Nanobody design against a bacterial SOS response associated peptidase (SRAP)

Target, SRAP: MCGGIEYQGEKIYFPNPQARLPVRLRSGDVTWVTWGNRKQEANSNFPNGGWARLNSIYAGKWKPWHPRPVLIAADQFMEKDRDGQSHWIPLDSSMVIQGLLAERKNTQRVYVVTINTPPEYAWIHDRWPRLVRLKQ

Starting nanobody, numbered sequentially along the chain: QVQLQESGGGLVQAGGSLRLSCVASGRTVSDYITVWFRQAPGKERKFVAAIERDNIEYAESVKGRFTISRDNAKNTVHLQMNSLKPEDTAVYYCHSFDLDTLSGYWGKGTQVTVSS

Predicted structure:
Amino acid sequence: MCGGIEYQGEKIYFPNPQARLPVRLRSGDVTWVTWGNRKQEANSNFPNGGWARLNSIYAGKWKPWHPRPVLIAADQFMEKDRDGQSHWIPLDSSMVIQGLLAERKNTQRVYVVTINTPPEYAWIHDRWPRLVRLKQ
Amino acid sequence: QVQLQESGGGLVQAGGSLRLSCVASGRTVSDYITVWFRQAPGKERKFVAAIERDNIEYAESVKGRFTISRDNAKNTVHLQMNSLKPEDTAVYYCHSFDLDTLSGYWGKGTQVTVSS
Repeated sequence: MCGGIEYQGEKIYFPNPQARLPVRLRSGDVTWVTWGNRKQEANSNFPNGGWARLNSIYAGKWKPWHPRPVLIAADQFMEKDRDGQSHWIPLDSSMVIQGLLAERKNTQRVYVVTINTPPEYAWIHDRWPRLVRLKQ
Repeated sequence: QVQLQESGGGLVQAGGSLRLSCVASGRTVSDYITVWFRQAPGKERKFVAAIERDNIEYAESVKGRFTISRDNAKNTVHLQMNSLKPEDTAVYYCHSFDLDTLSGYWGKGTQVTVSS
């Protein structure tokens, strides 16, 4: 699974406690939102983990959290292979990561939307962040 | 208004094949996510396959046997079902999902029955 991003020269590693991601709103403004819900937080208001499989979204499994699609700004993202080696994948300036914003009791968490890895990268990992090309 | 019409269901012997079609009106299939679900009697509706841009996903139970494809000229998504098993028996639903609104439209479904 996507384990980190780089934004404006800063690497953000998702295992770090309280990691926050730069979420791009429809206005174009960036707001920082806590990544996911770590099991050790013991927070029953949100799904455990930090990734949302695209098919779970299709299936309506996120409805209890009033989900909203958001974009995560990133210059690169990181995946680990089976040997634990980190691979940093650059994004061109027109690309962003698809996020899902979950809301409960006036708090929000952002999850990275994942898909099957494209064939050219399948040797790294079997899941990949869903990438979105920005329109004019 | 958006409408989806499934076709191609029927009765087939185990090991046989069927090709389902989902024809959309009121929206362009290539701009949205098309998902096939199925529902066996007394069971919850379950994911089968989805196509979105260049991304295709399958439920594990159908990988290697089912193929989803899109015909943009006919505004149609197909599900080719090969090596059918009795456990594939279900009503198959086409669902057109908009990730921007997290909502979608359902077809009325088509019955697939696989006899042993």

All structures and binding effects here are model predictions, and experiments might show something different.

Step 1 makes I33L/E57N/F97L in the starting design, and predicted affinity decreases sharply. In the starting binder, I33 (CDR1) and F97 (CDR3) rest against target Y58, and F97 also meets target I57. Binder E57 (CDR2) lies against target N116 and forms a salt bridge with target R127. The variant cannot be placed reliably, so its contacts are unknown and no single mutation can be blamed.

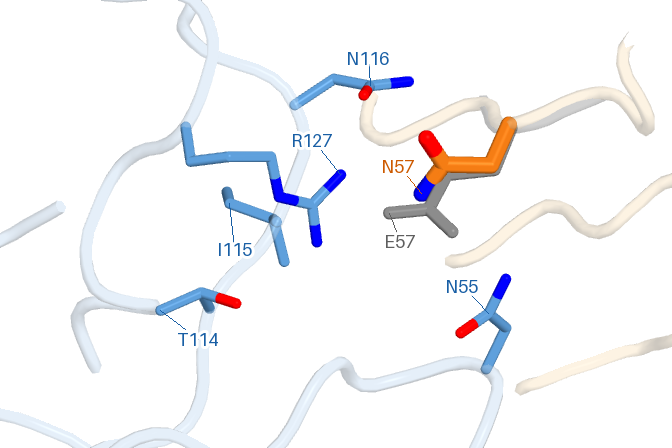
E57N laid onto the earlier pose near target N55, N116 and R127, with the old side chain gray, the new one orange and target residues blue. The close-ups each come from a single predicted structure, whose polar contacts are dashed; a bond that most other predictions lack is treated as absent in the text.

Step 2, E57D/D100S, is predicted to be neutral, and the starting design remains the current lead. The shorter acid at binder position 57 trades the contacts with target N116 and R127 for a hydrogen bond to target N55. Binder position 100, in CDR3, only grazes target P69 as either residue. The R127 salt bridge therefore seems replaceable.

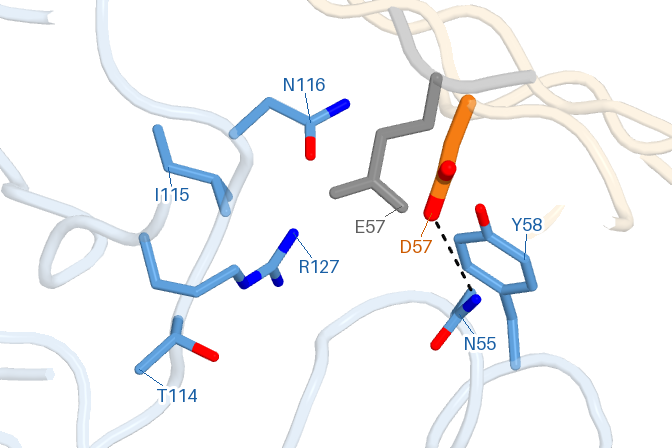
E57D with target N55, Y58, N116 and R127.

With I33L/F97L in step 3, predicted binding is much weaker. Binder E57 is intact this time, yet there is again no trustworthy pose, so changing the two side chains that meet target Y58 is enough to do the damage. Leucine keeps both positions hydrophobic, which suggests that shape or aromatic character matters at one or both.

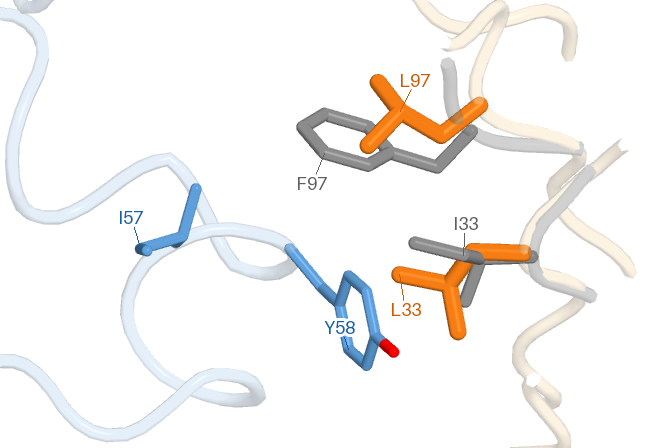
I33L/F97L laid onto the earlier pose, beside target I57 and Y58.

Step 4 tries I33Y/F97V/L102F, which is predicted to be strongly deleterious. The binder's contacts with target Y58 are altered again, with more bulk at position 33 and less at 97. The third mutation enlarges binder L102, a CDR3 residue lying across target P67, R68, P69 and L100. The modelled complex is too uncertain to separate these effects.

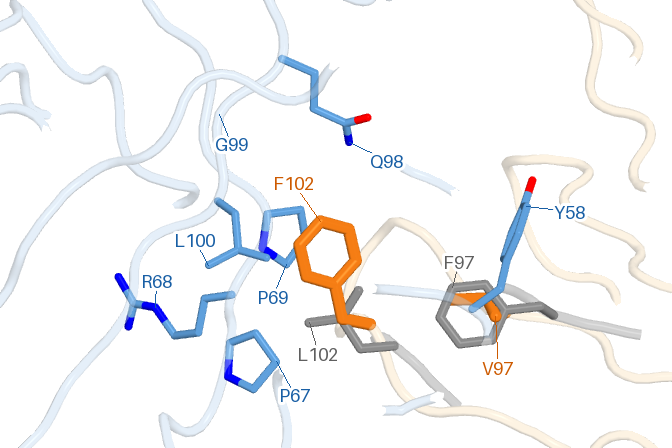
L102F and F97V with target Y58, P67, R68, P69 and L100.

Step 5 brings E52Y/I56A into CDR2, and predicted affinity falls steeply. In the current lead, binder E52 forms a salt bridge with target R130, and the backbone of binder I56 hydrogen bonds to target N116. No dependable pose emerges for the variant. Losing the charge pair is a plausible cause, since tyrosine cannot form it, whereas alanine still has the backbone groups needed at position 56.

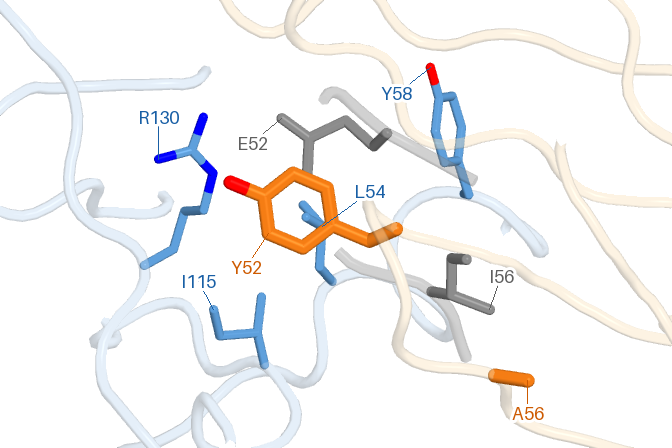
E52Y/I56A with target L54, Y58, I115 and R130.

For step 6, E52D/N55D/L102F, predicted binding is stronger, and the variant becomes the current lead. Binder D52 keeps the salt bridge to target R130 and adds contact with target L54. Binder position 55 moves from lying against target I115 to hydrogen bonding with target N116. Binder F102 retains the leucine's partners and also reaches target I57, so its larger ring may cover this mostly nonpolar patch better. These gains, which cannot be credited to one mutation, come despite binder I56 losing its backbone bond to target N116 and binder L99 losing contact with target Q98.

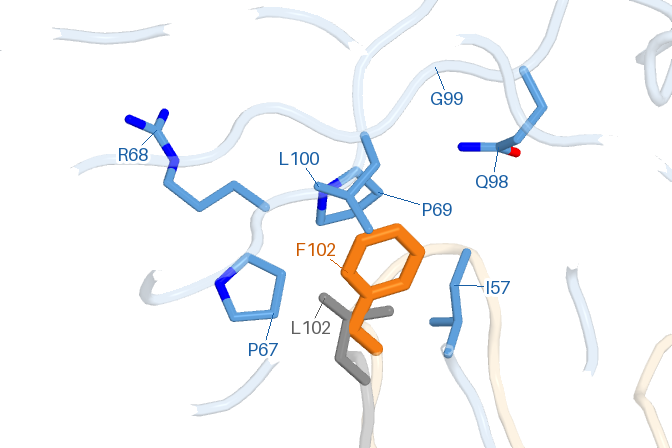
L102F with target I57, P67, R68, P69 and L100.

Step 7 adds R53K/I56G/D100Y to that lead, and predicted affinity decreases. Binder R53, in CDR2, sits near target R130, and binder I56 brushes target N116, but neither replacement keeps a lasting contact. Binder Y100 only skims target P69 and V132, burying little of its ring. Glycine may also loosen CDR2, though its effect is not isolated.

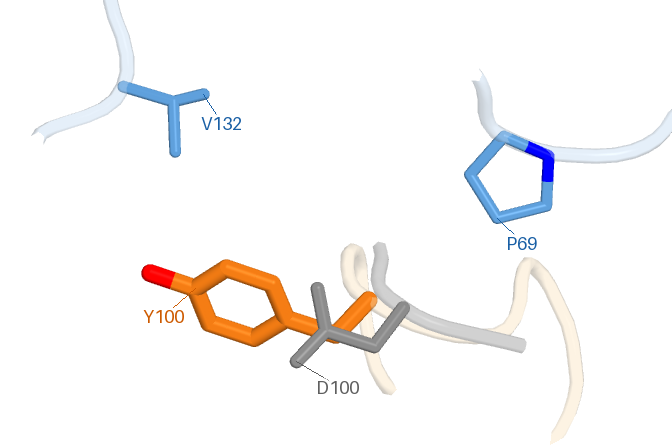
D100Y with target P69 and V132.

D100R alone, in step 8, is predicted to be beneficial and is carried into the current lead. The binder's arginine makes only glancing contact with target P69, just as the aspartate does. The contacts do not explain the gain, although reversing the charge could have a longer-range electrostatic effect.

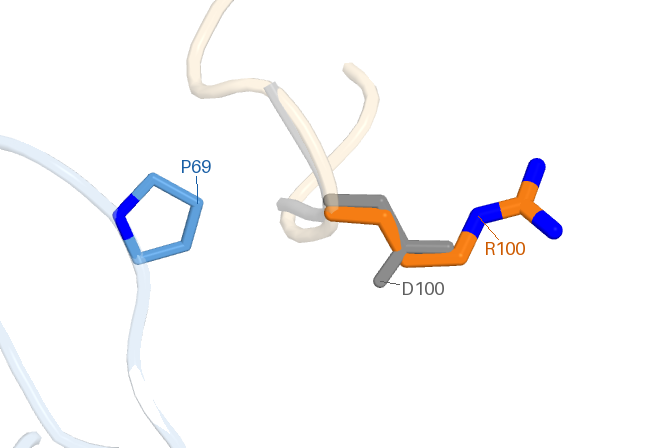
D100R beside target P69.

In step 9, R53S makes predicted binding weaker. Binder R53 hydrogen bonds to the backbone of target L131, despite lying close to the like charge of target R130, while serine makes no stable contact. Binder F37 gains contact with target A59, but binder I33 and D52 both leave target L54, and D52 loses its salt bridge to target R130. The long arginine may help hold this part of CDR2 in position.

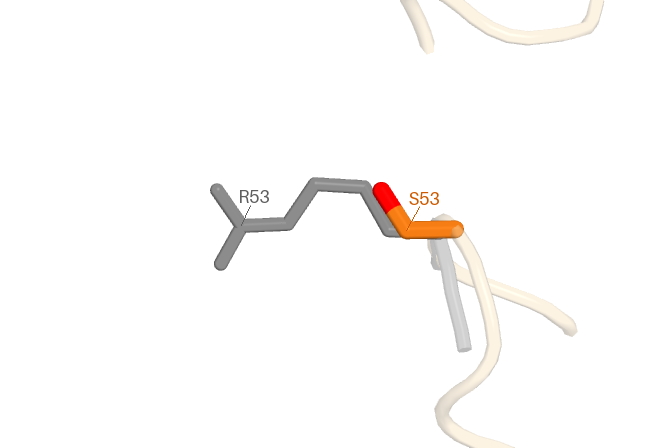
R53S, with the old binder laid onto the new pose and no target residue close enough to draw.

Step 10 combines F97R/R100L, and the result is a large decrease in predicted affinity. The binder's aromatic ring against target I57 and Y58 gives way to a charged side chain, and the arginine near target P69 becomes leucine. The variant has no credible pose. Position 97 is the likelier cause, given its closer contacts, but reversing part of the step 8 charge change may contribute.

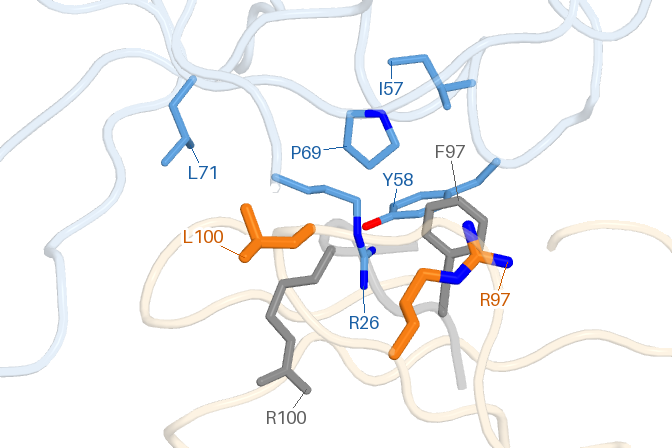
F97R/R100L with target R26, I57, Y58, P69 and L71.

Step 11 makes F97D by itself, which is predicted to be highly deleterious. This single mutation leaves the binder without a reliable placement. A short carboxylate cannot replace the ring's hydrophobic contact with target I57 and Y58, and would be costly to bury there. Together with the leucine, valine and arginine variants, this suggests that the site favors a large aromatic side chain.

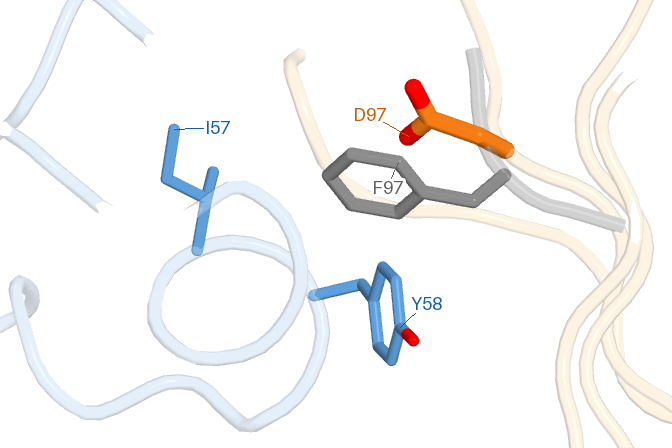
F97D laid onto the earlier pose, beside target I57 and Y58.

With I33S/E57L in step 12, predicted affinity increases greatly, and both mutations join the current lead. Binder I33 lies against target L54 and Y58, whereas S33 keeps the Y58 contact and adds a hydrogen bond to it. Binder E57, by now only loosely touching target N55, Y58 and N116, becomes a leucine seated against target L54 and N55. In the binder's framework, F37 gains contact with target Y58 and A59, and F47 moves from target Y58 to target N55. The pair probably lets this target helix settle more snugly against the nanobody, but neither mutation is tested alone.

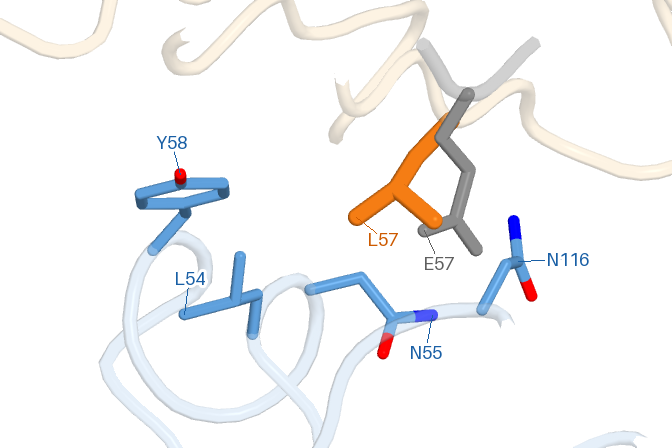
E57L with target L54, N55, Y58 and N116.

Step 13, L99Y/T101I, gives far weaker predicted binding. Both positions are in the binder's CDR3, where L99 nestles against target L54 and R130 and T101 has only marginal contact with target P69. A larger, more polar tyrosine may not fit the leucine's space, but the variant's pose is too uncertain to confirm this.

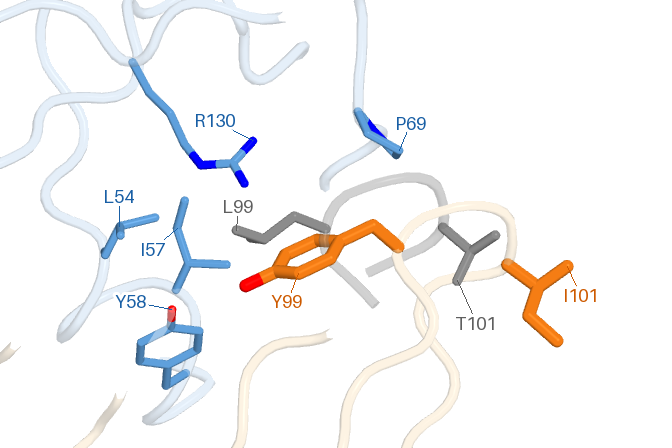
L99Y/T101I laid onto the earlier pose, with target L54, I57, Y58, P69 and R130.

Step 14 introduces L57F/T101Y/F102L, and predicted affinity drops substantially. The pose shifts. Binder F57 still meets target L54 and N55, and binder Y101 leaves target P69 to brush target R26 and K135. Binder L102 keeps only target P69 from the phenylalanine's broad patch. The framework contacts gained in step 12 are undone, and new ones, including binder L99 with target P69 and binder R100 with target V132, apparently do not compensate. Leucine at 102 covers much more in the starting design, so the shift probably depends on the other mutations around it.

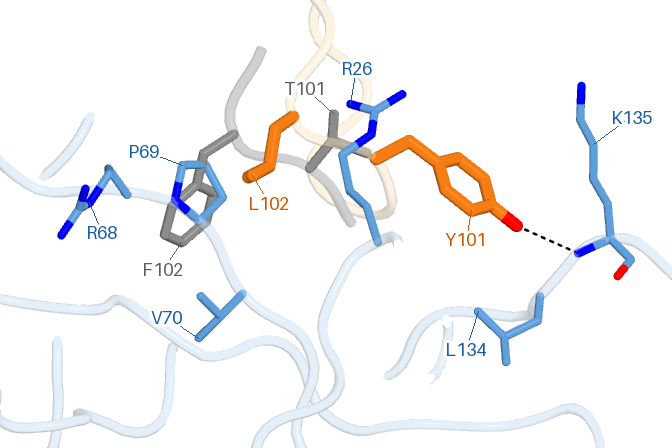
F102L and T101Y, with the old binder laid onto the new pose, near target R26, R68, P69 and K135.

D55S, in step 15, is predicted to be deleterious. Binder D55 lies against target I115 in the current lead, and the smaller serine makes no persistent contact. The nearby polar network also rearranges: binder D52 hydrogen bonds to target Y58, and binder D54 takes over its salt bridge with target R130. Since both asparagine and aspartate reach the target from position 55, side-chain length may be what serine lacks.

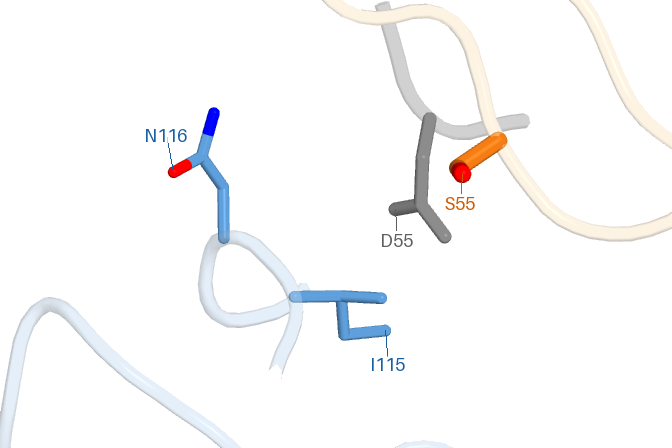
D55S with target I115 and N116.

Step 16 tests S33D/T101P, and predicted binding is much weaker. The binder's hydroxyl that bonds to target Y58 becomes a carboxylate, which may be hard to accommodate against the ring. Proline at binder position 101, near target P69, could also distort the CDR3 backbone next to F102. With no reliable pose for the variant, either explanation remains possible.

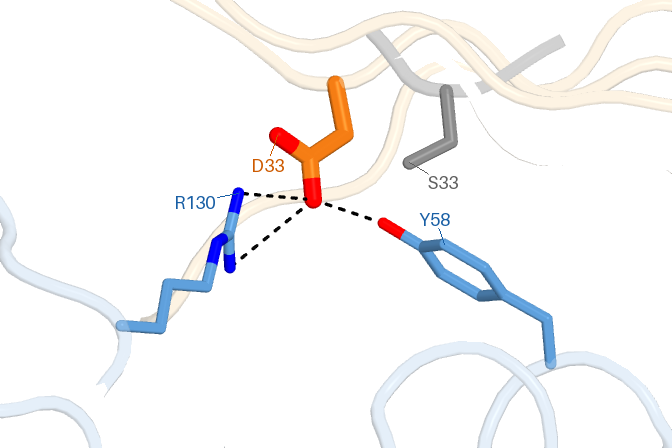
S33D with target Y58 and R130.

In step 17, R53N lowers predicted affinity. The binder's asparagine only grazes target R130 and does not reproduce the arginine's hydrogen bond to the backbone of target L131. As with serine, removing the like charge brings no net benefit. The lysine variant also lacks a lasting contact, so the reach and hydrogen-bonding ability of the guanidinium group seem to matter more than charge alone.

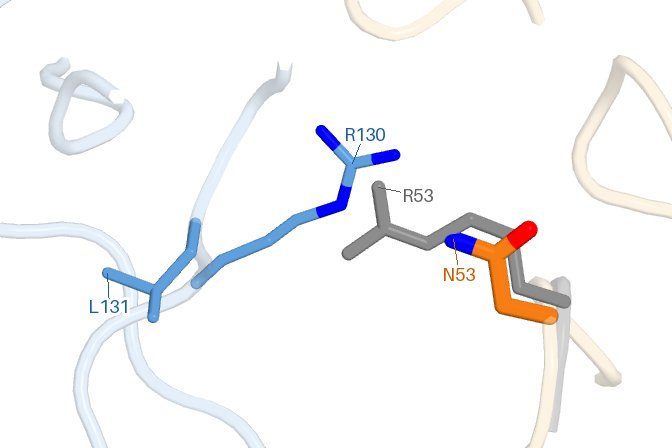
R53N with target R130 and L131.

Step 18, V35M/R53W/L99Y, is predicted to be severely deleterious. The nanobody adopts a different pose. Binder position 35, in CDR1, leaves target Y58 for target P15 and N16. Binder position 53 leaves target R130 and L131 for target G84 and Q85, and binder position 99 leaves target L54 and R130 for target G3, P15 and K80. Enlarging these side chains together probably makes the original site too crowded.

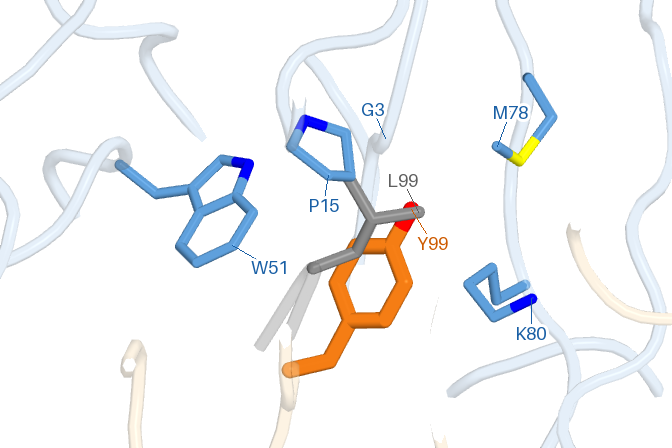
L99Y, with the old binder laid onto the new pose, near target G3, P15, W51, M78 and K80.

The best design overall is the lead from step 12, which carries I33S/E52D/N55D/E57L/D100R/L102F. Its modelled interface is confident, and its predicted binding is much stronger than that of the starting design.

Final nanobody: QVQLQESGGGLVQAGGSLRLSCVASGRTVSDYSTVWFRQAPGKERKFVAAIDRDDILYAESVKGRFTISRDNAKNTVHLQMNSLKPEDTAVYYCHSFDLRTFSGYWGKGTQVTVSS

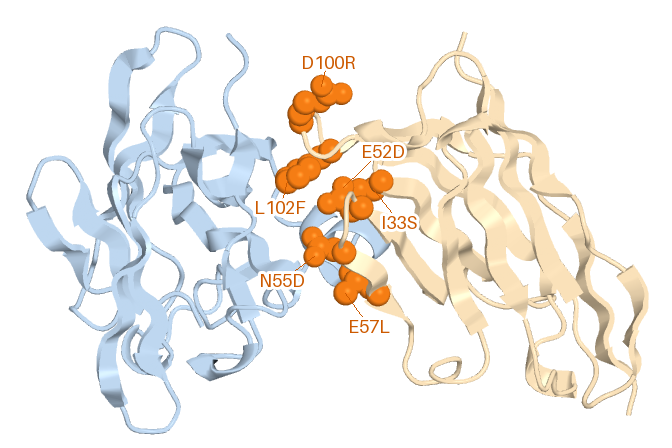
The whole final complex, with the target pale blue, the binder pale orange and the side chains that differ from the start shown as orange spheres.

The predictions favor a binder built around the target helix spanning L54 to A59, especially Y58. Binder S33, V35, F37, A50 and F97 surround that tyrosine, with an aromatic ring at 97 and mostly nonpolar neighbors. A small hydroxyl at binder 33 is favored in combination with leucine at binder 57, which covers target L54 and N55, while binder F47 also meets target N55. In CDR3, the favored pattern is leucine at 99 against target L54 and R130, and phenylalanine at 102 across target I57, P67, R68, P69 and L100.

At the polar edge, the predictions favor an acid at binder 52 to pair with target R130, arginine at binder 53 to reach the backbone of target L131, and aspartate over serine at binder 55 beside target I115. Arginine is preferred to aspartate at binder 100, for reasons the contacts leave unclear. The clearest things to avoid are replacing binder F97, particularly with a charged residue, and shortening binder R53 or D55. Tyrosine at binder 52 or 99 and aspartate at binder 33 also look unfavorable, though each is tested only alongside other mutations.